Q: The target is a secretion system C-terminal sorting domain-containing protein from unclassified Ignavibacteria, and the binder is a nanobody; both are numbered sequentially along the chain shown.
Target sequence: MNNLVPSEFYLGQNYPNPFKEKTTIKYCVAYKTKVQITVYNSEGKEIEKLVDEEKNPGTYEVEFQSAVGSRQLAKGNYFYRLEAGSYSSEKKMQIIK
Starting nanobody: QVQLQESGGGLVQAGGSLKLSCTASGLTLSDRAMGWFRQIARKKREFVASINGDGSSTNYLDSVKGRFIISRDDAKNTLYLQMNSLKPEDTAVYYCAARNGFLLMKDPSEYNYWGQGTQVTVSS
Structures and binding verdicts alike come from computation here; none has been measured. The first variant has valine in place of Leu103, in the binder's CDR3. What does that do?

A: Leu103 sits against the target's Tyr40, Phe79 and Glu90, and its backbone hydrogen-bonds to Glu90. The variant is less likely to bind, by the model, so the starting design remains the current lead. No reliable placement emerges for Val103. Valine is the smaller side chain, so it may fill this greasy contact less well.

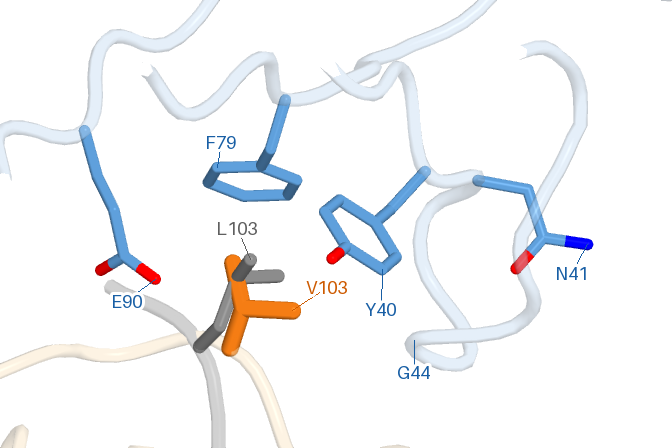
Valine in place of the binder's Leu103, with the old side chain in gray, the new one in orange and target residues including Tyr40, Phe79 and Glu90 in blue. The close-ups each come from a single predicted structure, whose polar contacts are dashed; the text follows the consensus of the predictions, so the two can differ.

Q: Next door, what about isoleucine in place of Phe102?

A: Phe102 rests on the target's Phe79, and its backbone hydrogen-bonds to Glu90. With this replacement the design is superior by the score, and it becomes the current lead. Ile102 keeps both contacts and adds Lys91 and Lys92. The whole pose shifts too: the binder's Asp54 now forms a salt bridge with Lys92, the Asn59 side chain hydrogen-bonds to the backbone of Glu43, and Leu103 reaches Arg81, while Asn52 loses its hydrogen bond to the backbone of Ser42. A compact, greasy side chain probably suits Phe79 and the carbon chains of the lysines, though the shift may matter as much.

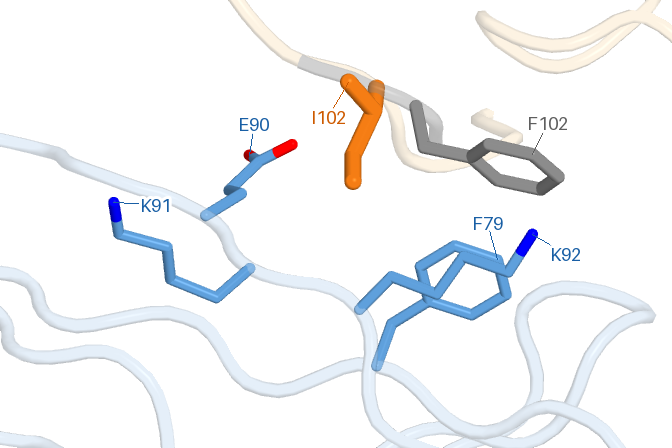
Isoleucine in place of the binder's Phe102, near the target's Phe79, Glu90, Lys91 and Lys92.

Q: On that lead, two replacements come together: tryptophan in place of Asn52 in CDR2, and glutamate in place of Leu104 in CDR3. How does the pair fare?

A: Since the shift, Asn52 only grazes the target's Phe79, while Leu104 lies against Glu43. By the score, the double variant is far inferior, and the lead stands. Neither new side chain can be placed with confidence. Glu104 would bring a negative charge near Glu43, which may repel it, but the pair doesn't show how much each replacement contributes.

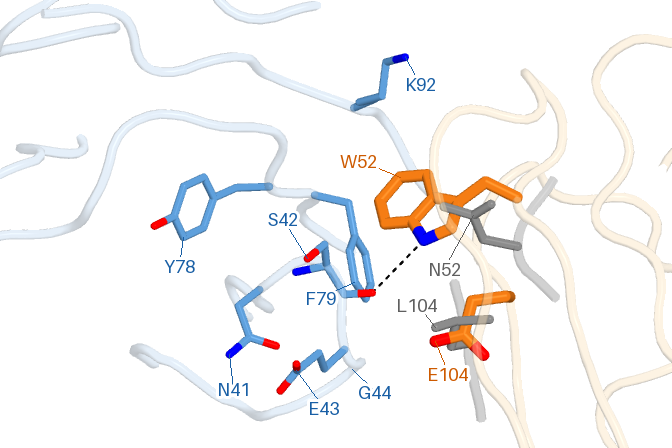
Tryptophan in place of Asn52 and glutamate in place of Leu104 in the binder, near the target's Ser42, Glu43 and Phe79.

Q: Suppose position 104 takes the opposite charge, with arginine in place of Leu104?

A: The leucine being removed touches Glu43 of the target. This variant is less likely to bind, by the model, and isn't carried forward. Arg104 does stay against Glu43, and its side chain hydrogen-bonds to that residue's backbone, but the binder's Asn59 loses its own hydrogen bond to the same backbone. One polar contact may simply be traded for another, with no net gain.

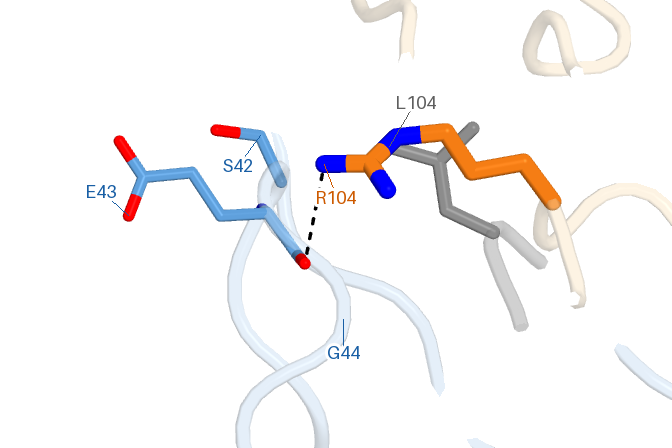
Arginine in place of the binder's Leu104, near the target's Ser42, Glu43 and Gly44.

Q: Now another pair: tyrosine in place of Gly101 and leucine in place of Ile102.

A: Gly101 just brushes the target's Glu90. Ile102 does more, touching Phe79, Lys91 and Lys92 and holding Glu90 through its backbone. Together the replacements make a variant that is much less likely to bind, by the model, so the lead keeps both original residues. The new side chains have no dependable position. Tyrosine is vastly bulkier than glycine and may not fit, but leucine's share of the loss can't be separated out.

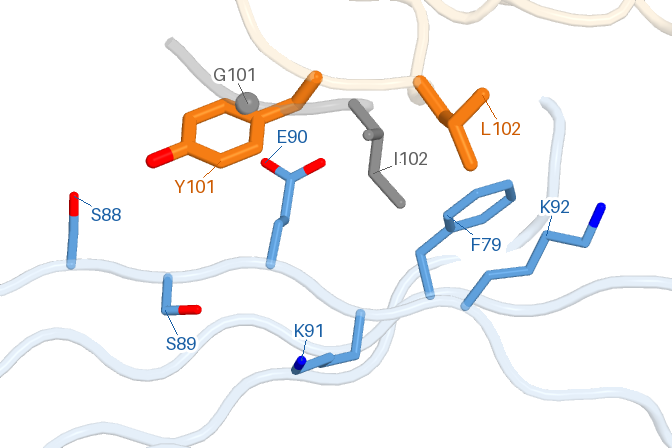
Tyrosine in place of Gly101 and leucine in place of Ile102 in the binder, near the target's Phe79, Glu90, Lys91 and Lys92.

Q: What if Leu103 gives way to something larger, with tyrosine in its place?

A: In the current lead, Leu103 contacts Tyr40, Phe79, Arg81 and Glu90 of the target, with its backbone hydrogen bond to Glu90 intact. The tyrosine variant is far inferior by the score and is dropped. The model settles on no trustworthy pose for it. Tyrosine is both larger and more polar than leucine, so it may be a poor match for a snug, greasy site.

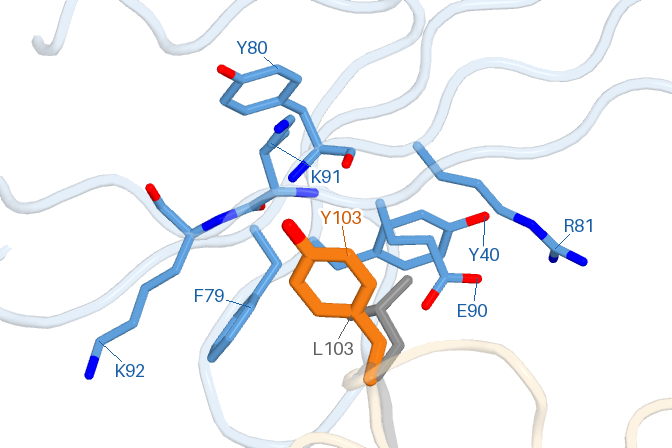
Tyrosine in place of the binder's Leu103, laid onto the earlier design's pose, near the target's Tyr40, Phe79, Arg81 and Glu90.

Q: Back in CDR2, how about tyrosine in place of Ser56?

A: Ser56 makes only glancing contact with the target's Asn77. Here the variant is about as likely to bind as the lead, by the model, and the serine stays. Tyr56 finds no lasting contact with the target, which fits a replacement that changes little.

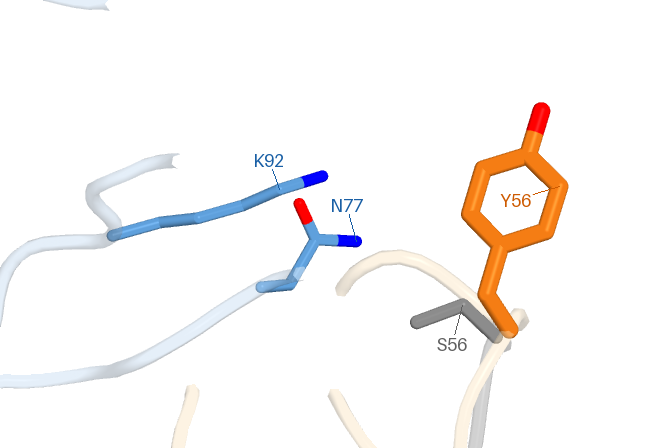
Tyrosine in place of the binder's Ser56, near the target's Asn77 and Lys92.

Q: And isoleucine in place of Leu104?

A: That leucine still rests on Glu43 of the target. The score hardly separates this variant from the lead, which is kept. Ile104 only skims Ser42, Glu43 and Gly44; Asn59 loses its hydrogen bond to the backbone of Glu43, and Leu103 no longer reaches Arg81. Those losses would suggest a drop, so the contacts don't explain the level result.

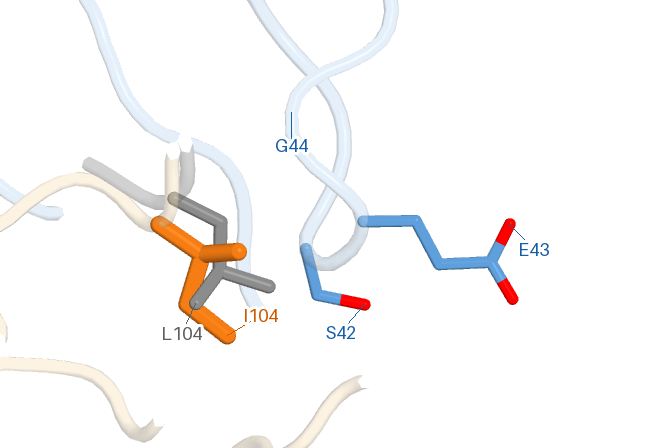
Isoleucine in place of the binder's Leu104, near the target's Ser42, Glu43 and Gly44.

Q: What happens with tryptophan in place of Asp54?

A: Asp54 forms a salt bridge with the target's Lys92. Without it, the variant is much less likely to bind, by the model, and the aspartate is retained. Trp54 has no confident placement. Tryptophan carries no charge, so it can't replace the salt bridge, and its bulk may add to the trouble.

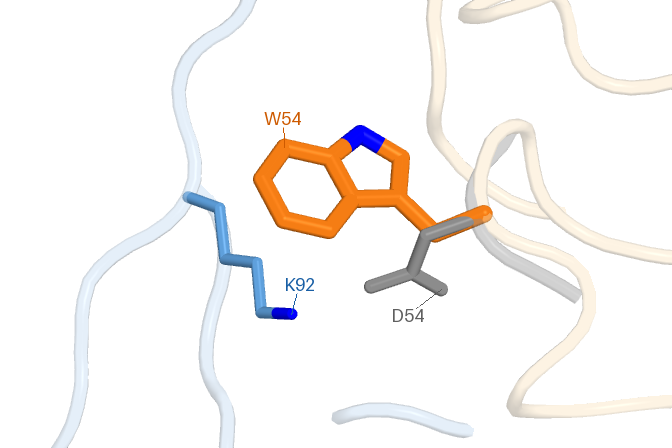
Tryptophan in place of the binder's Asp54, laid onto the earlier design's pose, near the target's Lys92.

Q: Another double variant puts asparagine in place of Leu104 and tyrosine in place of Glu110. Where does it land?

A: Leu104 lies against the target's Glu43, and Glu110 pairs with Arg81 in a salt bridge. By the score, this variant is far inferior to the current lead, which is unchanged. Neither replacement settles into a reliable pose. Tyrosine can't supply the negative charge that meets Arg81, a plausible cause, but the test doesn't isolate it from the change at 104.

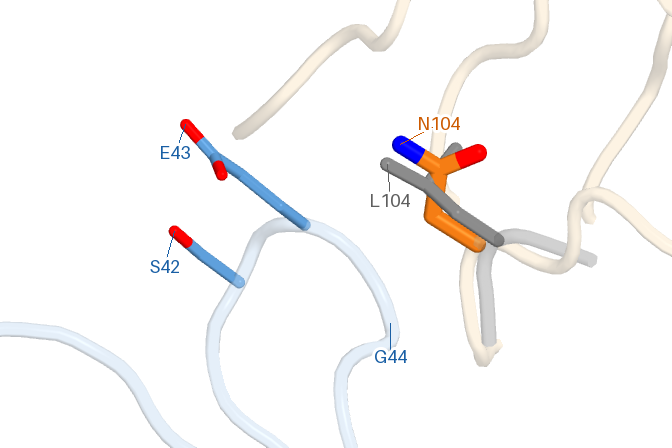
Asparagine in place of the binder's Leu104, near the target's Ser42, Glu43 and Gly44.

Q: Arg99 has mixed company on the target. What does histidine in its place do?

A: Arg99 forms a salt bridge with Glu90 but also sits close to Arg81, a like charge. The histidine variant is inferior by the score, so arginine remains. His99 still touches Glu90 and hydrogen-bonds to it, while Leu103 loses its contact with Arg81. Histidine is mostly uncharged at neutral pH, so its hold on Glu90 is probably weaker.

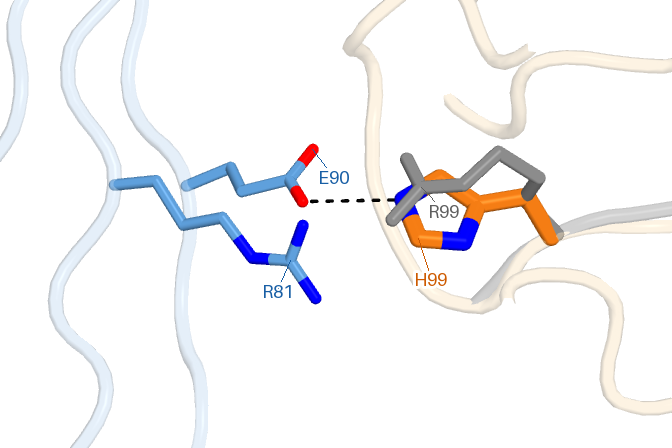
Histidine in place of the binder's Arg99, near the target's Arg81 and Glu90.

Q: Position 103 again, this time with isoleucine in place of Leu103?

A: The leucine touches Tyr40, Phe79, Arg81 and Glu90 and has its backbone hydrogen bond to Glu90. This variant is more likely to bind, by the model, and becomes the current lead. Ile103 keeps all of that except the contact with Arg81. It is as greasy as leucine and the same size, which fits the contacts being kept, but they don't show why it does better.

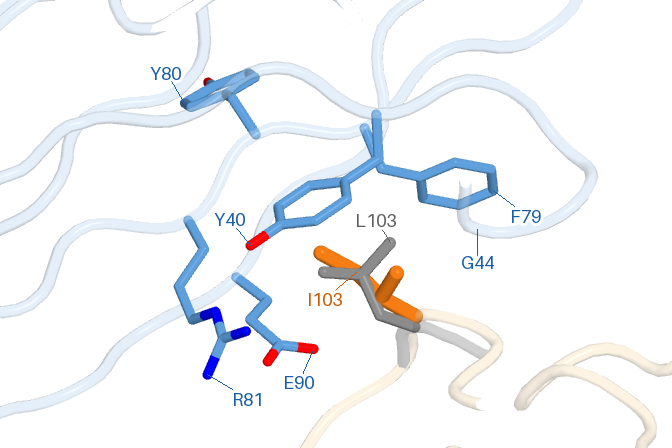
Isoleucine in place of the binder's Leu103, near the target's Tyr40, Phe79, Arg81 and Glu90.

Q: With Ile103 in the lead, try valine in place of Asn52 together with aspartate in place of Arg99.

A: Asn52 barely meets the target's Phe79, whereas Arg99 holds Glu90 by a salt bridge, with Arg81 nearby. The double variant is much less likely to bind, by the model, and neither replacement is kept. No confident pose appears for either one. Asp99 would set a negative charge by Glu90 where a positive one had been, which may well be costly, though valine's part remains unknown.

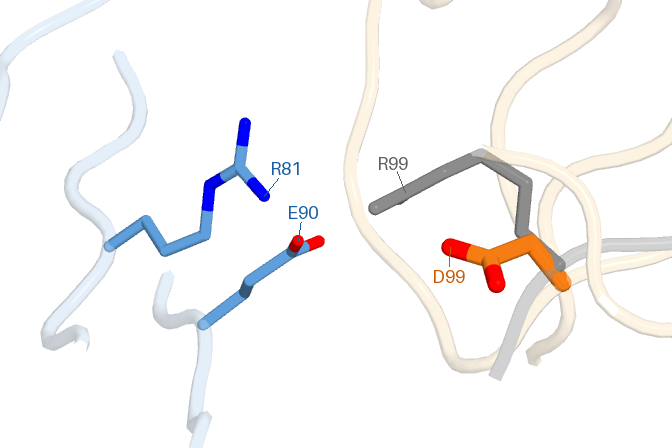
Aspartate in place of the binder's Arg99, laid onto the earlier design's pose, near the target's Arg81 and Glu90.

Q: How does histidine fare in place of Ile102?

A: Ile102 now touches Phe79, Glu90, Lys91 and Lys92 of the target, besides its backbone hydrogen bond to Glu90. The variant is far inferior by the score, and isoleucine stays. His102 retains only the backbone hydrogen bond, and Asn59 loses its bond to the backbone of Glu43. A polar ring is probably a poor substitute for a greasy side chain here.

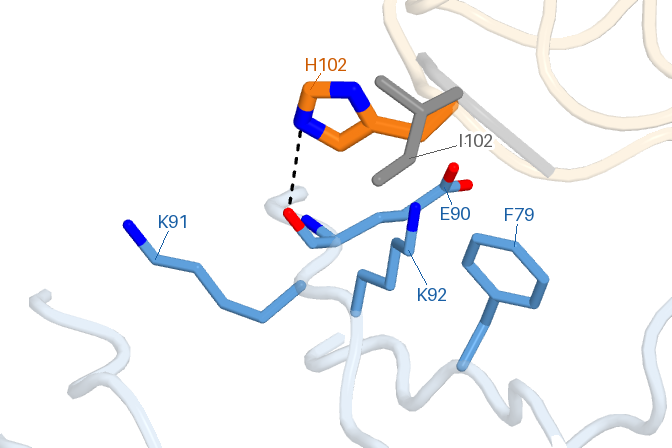
Histidine in place of the binder's Ile102, near the target's Phe79, Glu90, Lys91 and Lys92.

Q: In CDR2, what about lysine in place of Ser57?

A: Ser57 does little more than graze the target's Ser42. Replacing it leaves the design about equally likely to bind, by the model, and the lead doesn't change. Lys57 rests on Ser42 and forms a salt bridge with Glu43, but Asp54 loses its salt bridge with Lys92. The gain and the loss may roughly cancel.

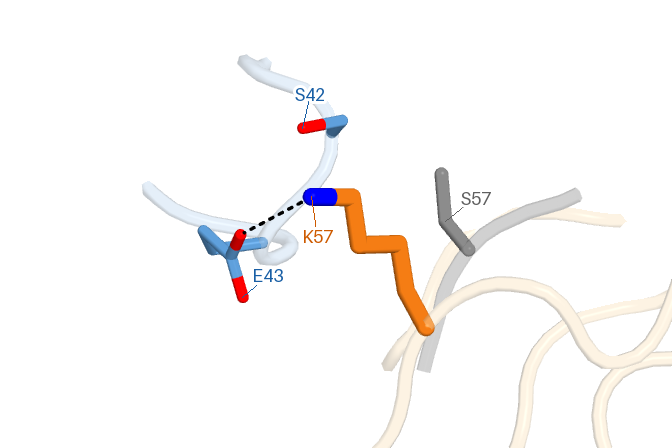
Lysine in place of the binder's Ser57, near the target's Ser42 and Glu43.

Q: Then a pair: asparagine in place of Ser57 and asparagine in place of Leu104.

A: Ser57 has that slight touch on Ser42, and Leu104 its contact with Glu43. This variant is superior by the score and becomes the current lead. Asn57 rests on Ser42 and hydrogen-bonds to Asn77; the Asn104 side chain hydrogen-bonds to the backbone of Ser42; and the binder's Ser56 gains a hydrogen bond to Lys92. Small polar side chains seem to suit this polar patch, but the two replacements were not tested apart.

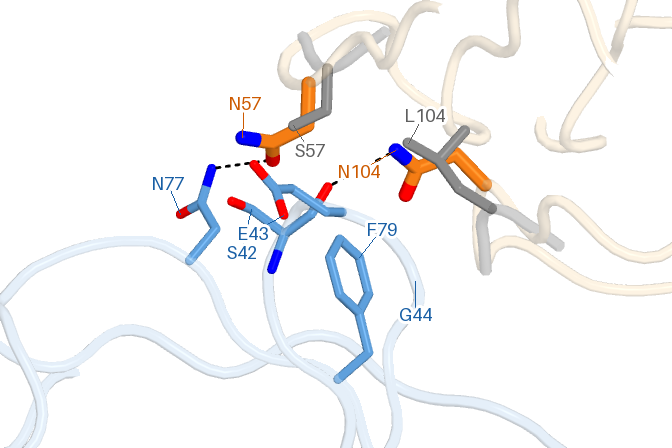
Asparagine in place of both Ser57 and Leu104 in the binder, near the target's Ser42, Glu43 and Asn77.

Q: Which design is best overall, and how does it differ from the start?

A: The last lead is the best, and it is far more likely to bind than the starting design, by the model. It carries four replacements: Asn57, Ile102, Ile103 and Asn104.
Final nanobody: QVQLQESGGGLVQAGGSLKLSCTASGLTLSDRAMGWFRQIARKKREFVASINGDGSNTNYLDSVKGRFIISRDDAKNTLYLQMNSLKPEDTAVYYCAARNGIINMKDPSEYNYWGQGTQVTVSS

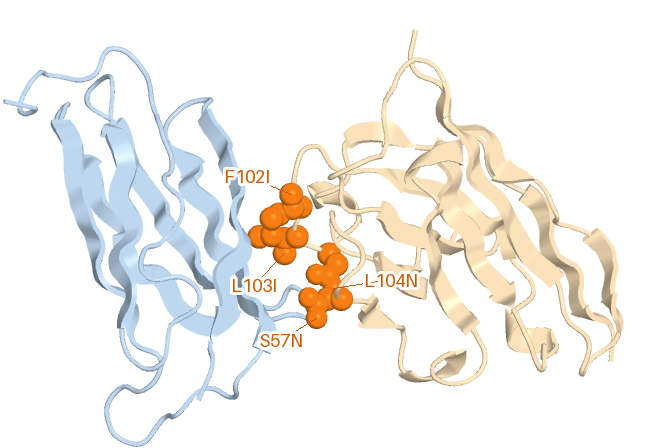
The whole final complex, with the target in pale blue, the binder in pale orange and the side chains that differ from the start as orange spheres.

Q: What, then, does this target want from a binder?

A: The predictions favor a greasy center in CDR3. Isoleucine does best at 102, where phenylalanine is inferior and histidine far worse; leucine there was tried only alongside Tyr101. At 103, isoleucine leads, leucine follows, valine falls short and tyrosine fails badly, so size matters as well as greasiness.

Around that center, the predictions favor matched charges: Arg99 facing Glu90, Asp54 facing Lys92 and Glu110 facing Arg81. Histidine at 99 and tryptophan at 54 both cost binding in the model. The case for Glu110 is less certain, since it was changed only together with Leu104.

Near Ser42, Glu43 and Asn77, small polar side chains look promising: asparagine at 57 and 104 helps as a pair. Position 104 accepts isoleucine without clear change but not arginine, and glutamate failed there only in company with Trp52. What the predictions advise against is swapping out a charged partner, or putting a bulky or polar side chain into the greasy center.